# A minibinder against a Papaver Bet v I/Major latex protein domain

The starting design, a 63-residue minibinder, lays its first strand alongside a strand of its target, a Bet v I/Major latex protein domain-containing protein from Papaver.

Target sequence: MRGHVTNEMDVVGASADEIWAVYGSKDLPKLIITLQPGVFEKIDYVEGDGGQGTILHIVMAQGIPGPREWREKFVTIDNCRRVKQLQQIQGGYLDLGFSLYKVTYEILPKDRNSCIIRSTVQIDLDDVNFEANARFITVDSMWGMAKSIVKYVLDNKAKK

Starting design: MKNKKRQFVDFYVNLDKVSKSALLKLIQRYMKNYTLTAGFIVVTKDGKIKTYSFDELEKLLKK

Here is the predicted structure of the unmutated complex.
């Protein structure tokens, strides 16, 4: 079974560049732990500095549904297009019968003070594991991350 | 203002190989999404390919 699940969040109060300054940052893995307390046990840079080609080791906090631990690679970071793609390369959903689990973030311009966060999960899940693991085909965690990033940007703008 | 959650879902599935009840549960989960859901499901069955809306496929699988 193959597919794409995409969501789009309208952002009011921040431009695409202001939102991309967070999504495209090399330090986002460090920041996201503080923005989403209780979600991650740790996130380590295994290879790279947060740019394209970076490999992260991610460990989820106890009690979070789904796989506890994986490695993912930043396969695309395109600052001109405001596109970031990451793909699980070890552990995680690959242990549950997914041969592909790839996330794409796109920050789309709208107005000078608004934008759209588009998050897509692309999957390939083997048919044998479909019944047990199709429930993990969702963008809900990406929606949660987007909400936290938007709040961070808007809170920082309000302080100035 | 409340951020609207717009979802778009495109699946490619082989009904000869996956459980019909499991696929129905998955489709119903996306149909219950509380904002806006759009998409299509490309189904392979008996070597034939057909595209369904979520509503059309739900009706087919409930038979």
């Amino acid at each position: 079974m193959r597919g794409h699940v995409t969501n789009e969040m309208d952002v009011v109060g921040a431009s695409a560049d202001e939102i991309w300054a967070v999504y495209g940052s090399k330090d986002l893995p460090k920041l996201i732990i503080t923005l989403q307390p209780g979600v991650f046990e740790k996130i380590d840079y295994v290879e790279g500095d947060g740019g394209q080609g970076t490999i992260l080791h991610i460990v989820m906090a106890q009690g979070i549904p789904g796989p506890r631990e994986w490695r993912e690679k930043f396969v695309t970071i395109d600052n001109c297009r405001r596109v970031k793609q990451l793909q699980q390369i070890q552990g995680g959903y690959l242990d549950l019968g997914f041969s592909l689990y790839k996330v794409t973030y796109e920050i789309l311009p709208k107005d000078r003070n608004s934008c759209i966060i588009r998050s897509t999960v692309q999957i390939d899940l083997d048919d044998v594991n479909f019944e047990a693991n199709a429930r993990f085909i969702t963008v809900d965690s990406m929606w949660g991350m987007a909400k936290s990033i938007v709040k961070y940007v808007l809170d920082n703008k309000a302080k100035k | 203002m409340k951020n609207k959650k717009r979802q778009f879902v495109d699946f490619y599935v082989n009904l000869d190989k996956v459980s019909k009840s499991a696929l129905l549960k998955l489709i119903q989960r996306y149909m219950k999404n509380y904002t806006l859901t759009a998409g299509f499901i490309v189904v392979t069955k008996d070597g034939k390919i057909k595209t369904y809306s979520f509503d059309e496929l739900e009706k087919l699988l409930k038979k």

Binder Arg6, Phe8, Asp10 and Tyr12 form backbone hydrogen bonds with target Glu8, Thr6, His4 and Arg2, respectively. The binder's first helix and the preceding loop rest against the target's surface from Asp127 to Ile137. All structures and binding effects described here are computed, not measured in a laboratory. Each variant is compared with the parent sequence, the best design up to that point.

## R6H, Q7N and F8L

Binder Arg6 forms salt bridges with target Glu8 and Asp10, binder Gln7 grazes the target, and binder Phe8 lies against target Thr6 and Glu8. Against the parent sequence, the variant is predicted to bind worse.

Histidine loses the salt bridges and a backbone bond, asparagine hardly makes contact, and leucine retains only its backbone bond. Weaker charge pairing and packing probably both contribute.

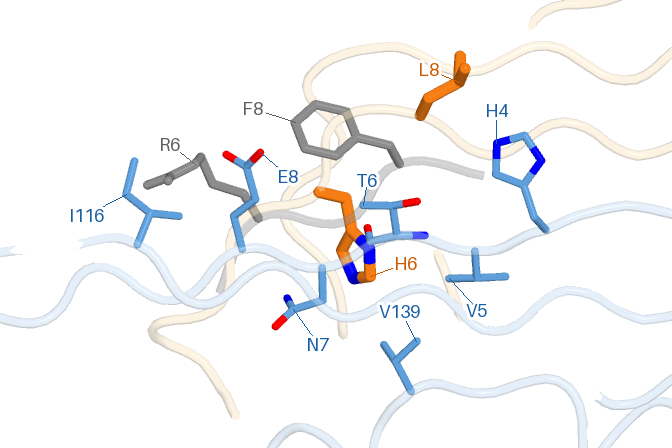
R6H and F8L beside target Thr6, Asn7 and Glu8, with old side chains gray, new ones orange and target residues blue. The close-ups each come from a single predicted structure, whose polar contacts are dashed; the text goes by what most predictions agree on, which may be fewer bonds.

## K5I, F11Y and K17N

Binder Lys5 pairs with target Asp140, and binder Lys17 touches target Asp127. Binder Phe11 sits among target Met1, Gly3, Val5 and Ile137. With these substitutions, the binder ends up with much weaker predicted binding.

No reliable pose emerges. Removing two positive charges near aspartates could be responsible, as could adding a hydroxyl in nonpolar surroundings.

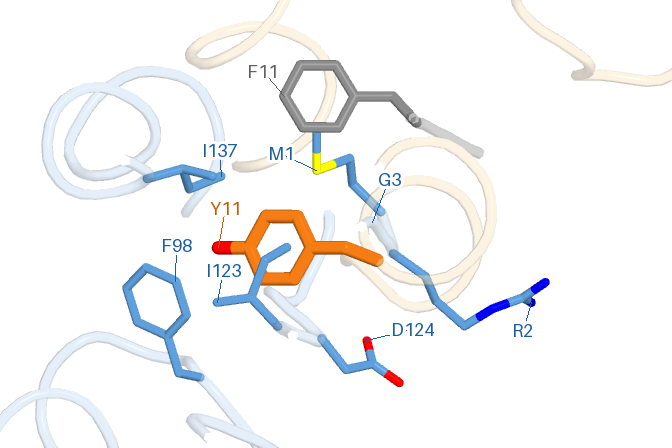
F11Y, overlaid on the parent pose, near target Met1, Gly3 and Ile137.

## N3D, K4R and A22G

Binder Asn3 and Lys4 have no lasting contacts, while binder Ala22 rests on target Phe130 and Glu131. Once the binder is modified, its computed affinity falls.

Asp3 gains a salt bridge to target Lys147 and Arg4 stays free, but Gly22 scarcely reaches the target. Glycine removes a packing methyl group and tends to loosen helices, which may outweigh the gain.

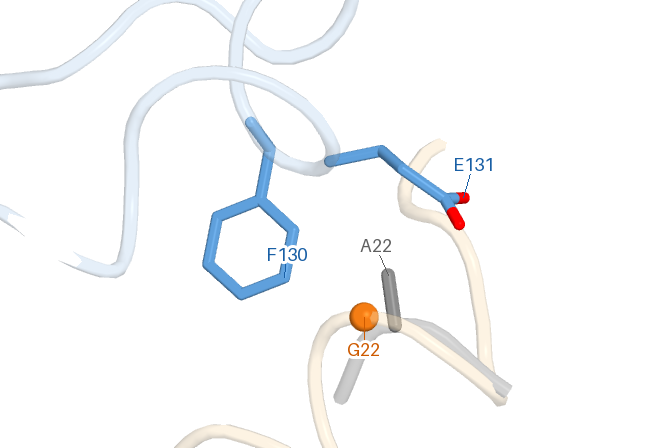
A22G opposite target Phe130 and Glu131.

## F11L, Y12E, L23K and R29H

Besides the nonpolar contacts of binder Phe11, these substitutions affect binder Tyr12, Leu23 and Arg29, which lean on target Arg2, Phe130 and Arg135, respectively. According to the prediction, they make the binder far worse at holding the target.

The complex cannot be placed with confidence. Losing two aromatic rings and putting a charge beside target Phe130 are plausible causes.

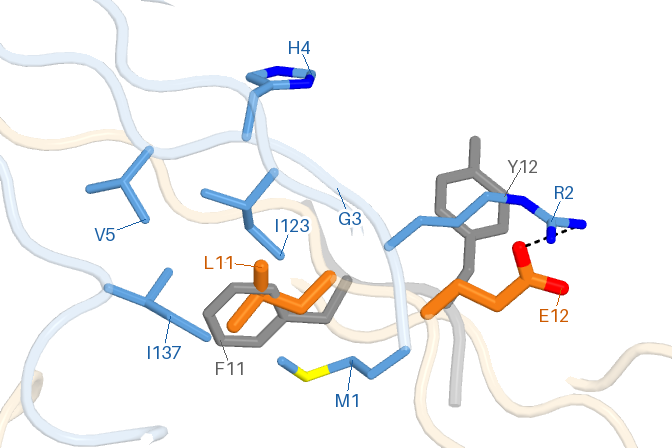
F11L and Y12E near target Met1, Arg2, Val5 and Ile137.

## V9E and R29I

Binder Val9 touches target Val5, and binder Arg29 lies along target Arg135. Relative to the parent sequence, predicted binding is much worse.

Without a dependable pose, the cause stays uncertain. A carboxylate may suit the neighboring valine poorly, and isoleucine lacks arginine's reach.

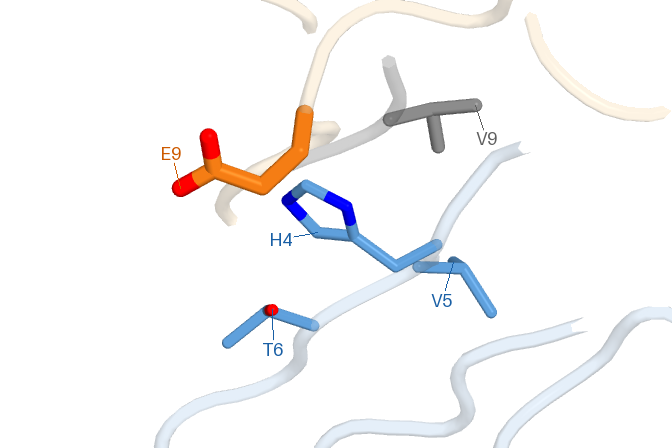
V9E beside target His4, Val5 and Thr6.

## N3D, F11S, V13I and K17H

Binder Asn3 is free, while binder Phe11 and Val13 both touch target Met1, and binder Lys17 meets target Asp127. As for this combination, the binder is expected to bind far more weakly.

The model settles on no trustworthy arrangement. Replacing phenylalanine with small, polar serine is the most drastic change and a likely contributor.

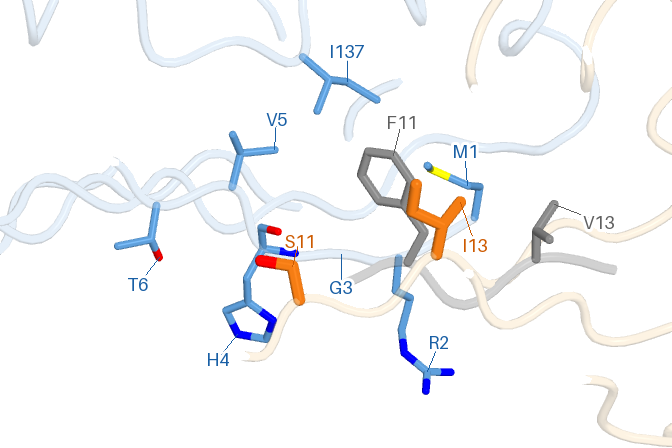
F11S and V13I, overlaid on the parent pose, near target Met1, Gly3, Val5 and Ile137.

## K4G, F8Y and L26F

Binder Lys4 has no stable partner, binder Phe8 covers target Thr6 and Glu8, and binder Leu26 meets target Phe130 and Ala134. Through these substitutions, predicted affinity rises, and all three are carried forward.

Gly4 only brushes the target, and Tyr8 preserves the old contacts. Phe26 keeps leucine's partners and also reaches target Met1, although binder Val13 and Leu23 lose contacts. The larger ring may fill this nonpolar patch better, but its effect is not isolated.

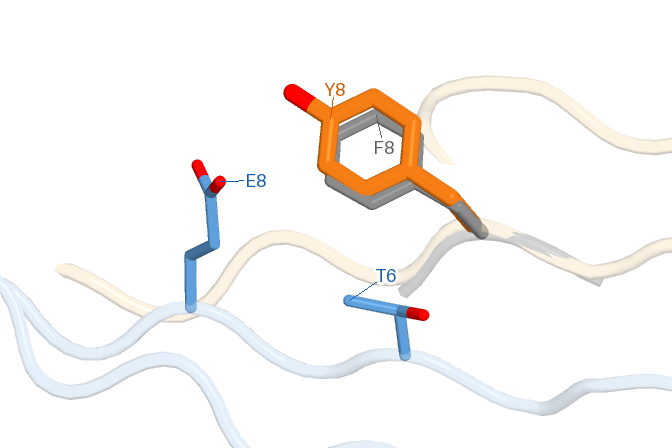
F8Y against target Thr6 and Glu8.

## K5Q and Q7I

In the new parent sequence, binder Lys5 touches target Asn7 and Trp143, and binder Gln7 also touches that asparagine. The prediction has the pair making the binder better at holding the target, so both are kept.

Gln5 adds a hydrogen bond to target Asn7, while Ile7 maintains the packing. Binder Phe26 now also reaches target Ile137. The new bond and isoleucine's preference for strands could each help.

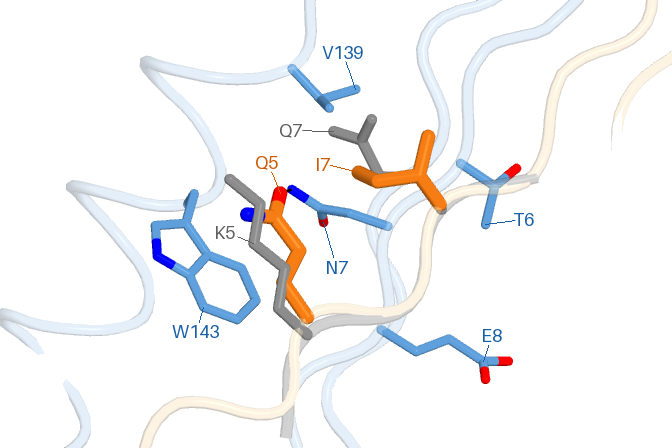
K5Q and Q7I near target Asn7, Val139 and Trp143.

## N3E, V9Y, K17R and V18I

Binder Asn3 is unengaged and binder Val9 touches target Val5. Binder Lys17 and Val18 rest on target Asp127, with the valine also meeting target Phe130. Compared with its parent, the variant is predicted to bind better and becomes the parent sequence.

Arg17 forms a salt bridge with target Asp127, and Ile18 retains valine's partners. Glu3 and Tyr9 make only glancing contact. The salt bridge is an attractive explanation, though added packing by binder Lys2, Phe11 and Tyr30 may also matter.

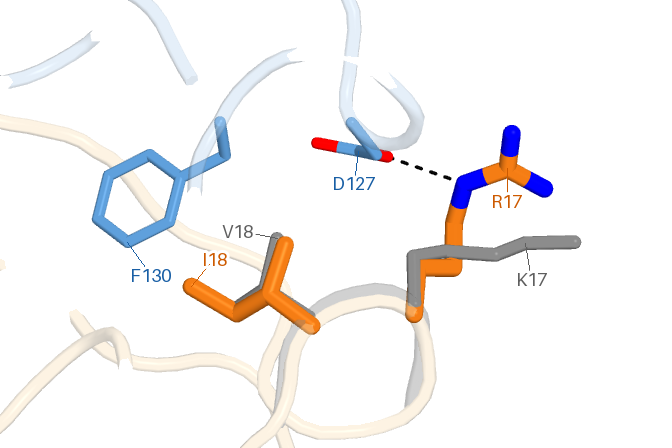
V18I and K17R facing target Asp127 and Phe130.

## I7F, Y12F, A22L and Y30D

Binder Ile7, Tyr12 and Ala22 touch target Asn7, Arg2 and the Phe130–Glu131 pair, respectively. Binder Tyr30 contacts target Val5 and Ile137 and hydrogen-bonds to the latter's backbone. Here the binder ends up with far poorer modelled binding.

The first three positions keep their partners, and Phe7 adds target Val139, but Asp30 disengages. Short, charged aspartate probably cannot replace a ring that both packs and donates a hydrogen bond.

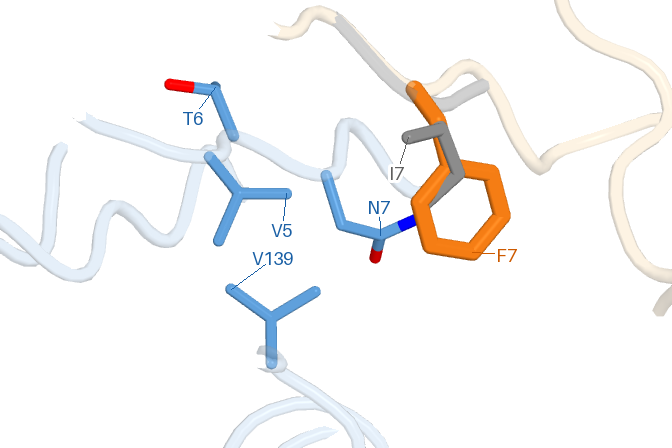
I7F near target Asn7 and Val139.

## E3M and Y8F

Binder Glu3 skims target Trp143, and binder Tyr8 lies over target Thr6 and Glu8. With the binder modified this way, computed affinity holds about steady, and the parent sequence stays.

Met3 finds target Met9 and Val150, with no evident net benefit. Phe8 reproduces tyrosine's contacts, suggesting that the hydroxyl is dispensable.

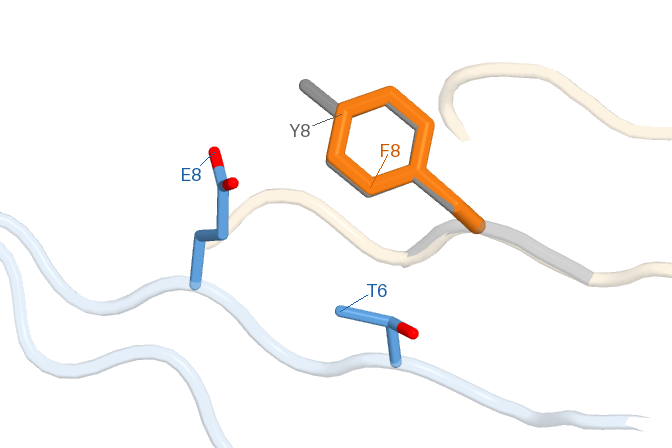
Y8F against target Thr6 and Glu8.

## Y9R, D10E, F11V and R17I

Binder Tyr9 grazes the target strand, binder Asp10 bonds to target His4, and binder Arg17 pairs with target Asp127. Binder Phe11 spans target Met1, Gly3, His4, Val5 and Ile137. The variant is predicted to be much worse at holding the target.

Arg9 touches target Val5 and Glu10 preserves aspartate's interactions. However, Val11 reaches only target Met1, and Ile17 cannot form the salt bridge. These two losses probably dominate.

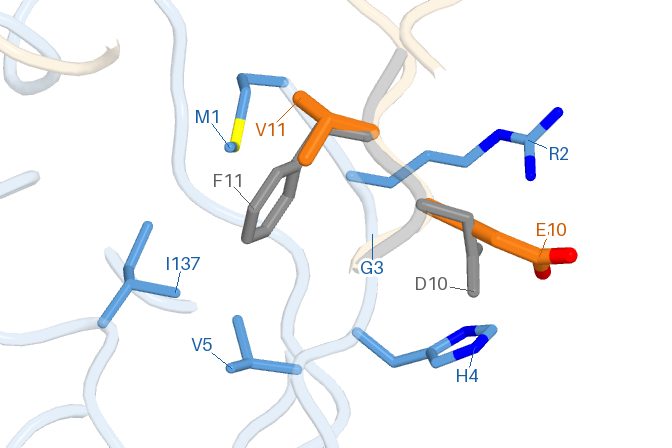
F11V and D10E near target Met1, His4, Val5 and Ile137.

## D10W, Y12E, V13I and A22R

Binder Asp10, Tyr12 and Val13 contact target His4, Arg2 and Met1, respectively, while binder Ala22 faces target Phe130 and Glu131. Set against the parent sequence, predicted binding is worse.

Trp10 keeps the backbone bond but loses the additional hydrogen bond to target His4. Glu12 gains a salt bridge with target Arg2, Ile13 shifts to target Phe130, and Arg22 keeps alanine's partners. This mixture of changes identifies no clear cause.

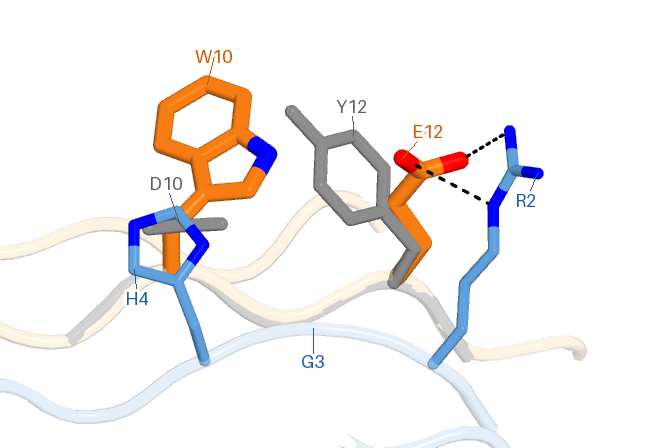
D10W and Y12E opposite target Arg2 and His4.

## Y12F and Y34P

Binder Tyr12 rests on target Arg2. Binder Tyr34, in a loop, packs against and hydrogen-bonds with both target Val139, through its backbone, and target Asp140. As for this pair, the binder is expected to bind less well.

Phe12 retains its contacts, whereas Pro34 has no lasting ones. Losing the loop tyrosine seems the likelier cause, and proline may also reshape the loop.

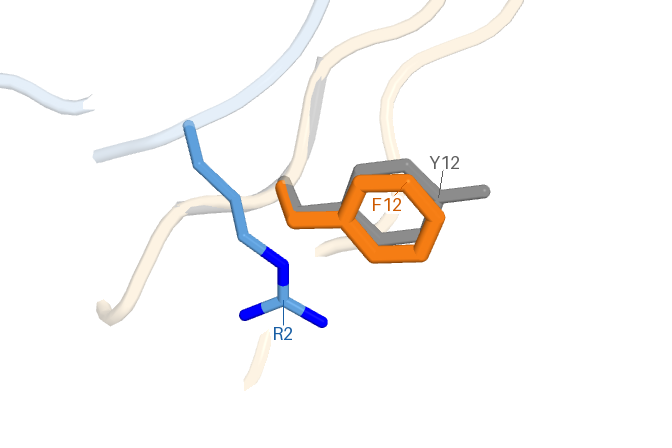
Y12F beside target Arg2.

## F11V, R29Y and Y30L

Binder Phe11 and Tyr30 share target Val5 and Ile137, and binder Arg29 touches target Arg135. With these substitutions, modelled affinity falls sharply.

Tyr29 keeps its partner, but Val11 touches only target Met1 and Leu30 loses contact. Binder Tyr9 takes over the packing and the backbone hydrogen bond at target Ile137, apparently without making up for two missing rings.

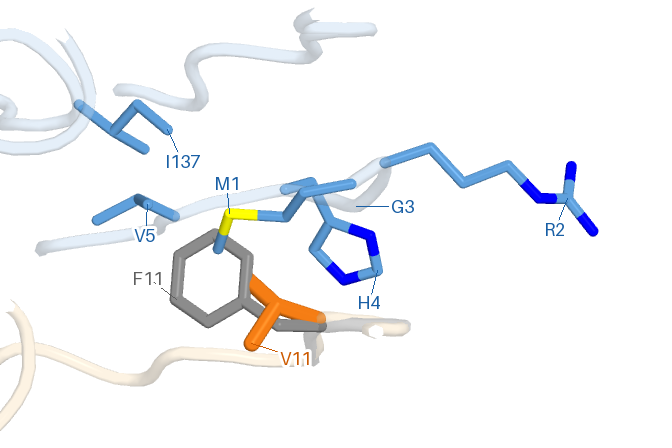
F11V near target Met1, Val5 and Ile137.

## E3R, I7T, F11Y and F26N

Binder Glu3 brushes target Trp143, and binder Ile7 touches target Asn7. Binder Phe11 and Phe26 share target Met1 and Ile137, with Phe26 also covering target Phe130 and Ala134. According to the prediction, the changes leave the binder far worse at holding the target.

Arg3 remains marginal, and Thr7 hydrogen-bonds to target Asn7 as binder Gln5 lets go of it. Tyr11 keeps most contacts, while Asn26 retains only target Phe130. Added polarity and lost packing in the nonpolar cluster are likely causes.

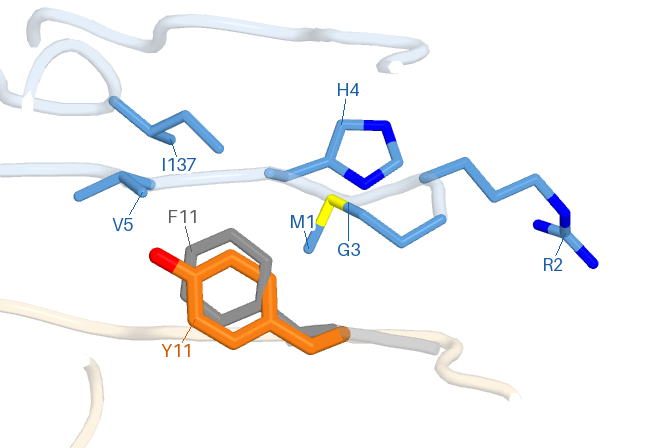
F11Y among target Met1, Gly3, Val5 and Ile137.

## The final design

The best design carries N3E, K4G, K5Q, Q7I, F8Y, V9Y, K17R, V18I and L26F. It is predicted to bind far better than the starting design, with a confidently modelled interface.

Final sequence: MKEGQRIYYDFYVNLDRISKSALLKFIQRYMKNYTLTAGFIVVTKDGKIKTYSFDELEKLLKK

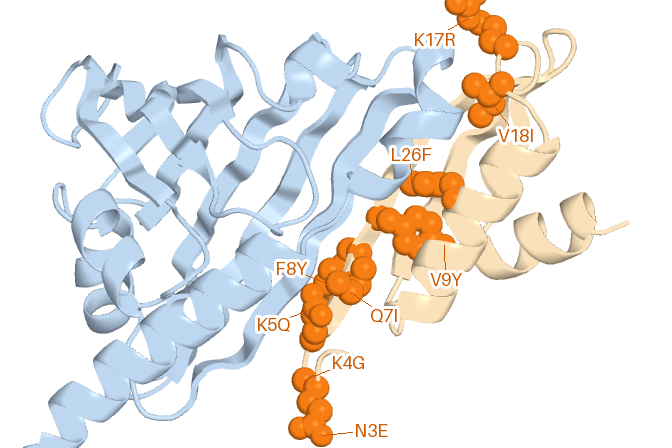
The whole final complex, with the target pale blue, the binder pale orange and side chains that differ from the start as orange spheres.

## What the target wants from a binder

Because substitutions always come in groups, each positional preference is an inference. The predictions favor a strand paired through binder positions 6, 8, 10 and 12, supported by aromatic side chains. Binder Phe11, Phe26 and Tyr30 together cover target Met1, Val5, Phe130, Ala134 and Ile137. Binder position 8 appears to accept phenylalanine or tyrosine, while isoleucine suits positions 7 and 18, and alanine position 22.

Around this core, the predictions favor polar partners: binder Arg6 for target Glu8 and Asp10, binder Arg17 for target Asp127, binder Gln5 for target Asn7, binder Asp10 for target His4, and binder Tyr34 for target Val139 and Asp140.

They disfavor small or polar replacements at binder positions 11, 26 and 30, and every variant altering Phe11 has much weaker predicted binding. Charges at position 9 and replacements of Tyr12 or Arg29 also appear only in poorer variants, though those cases are less clear. A new salt bridge is no guarantee of better predicted binding when other interactions are lost.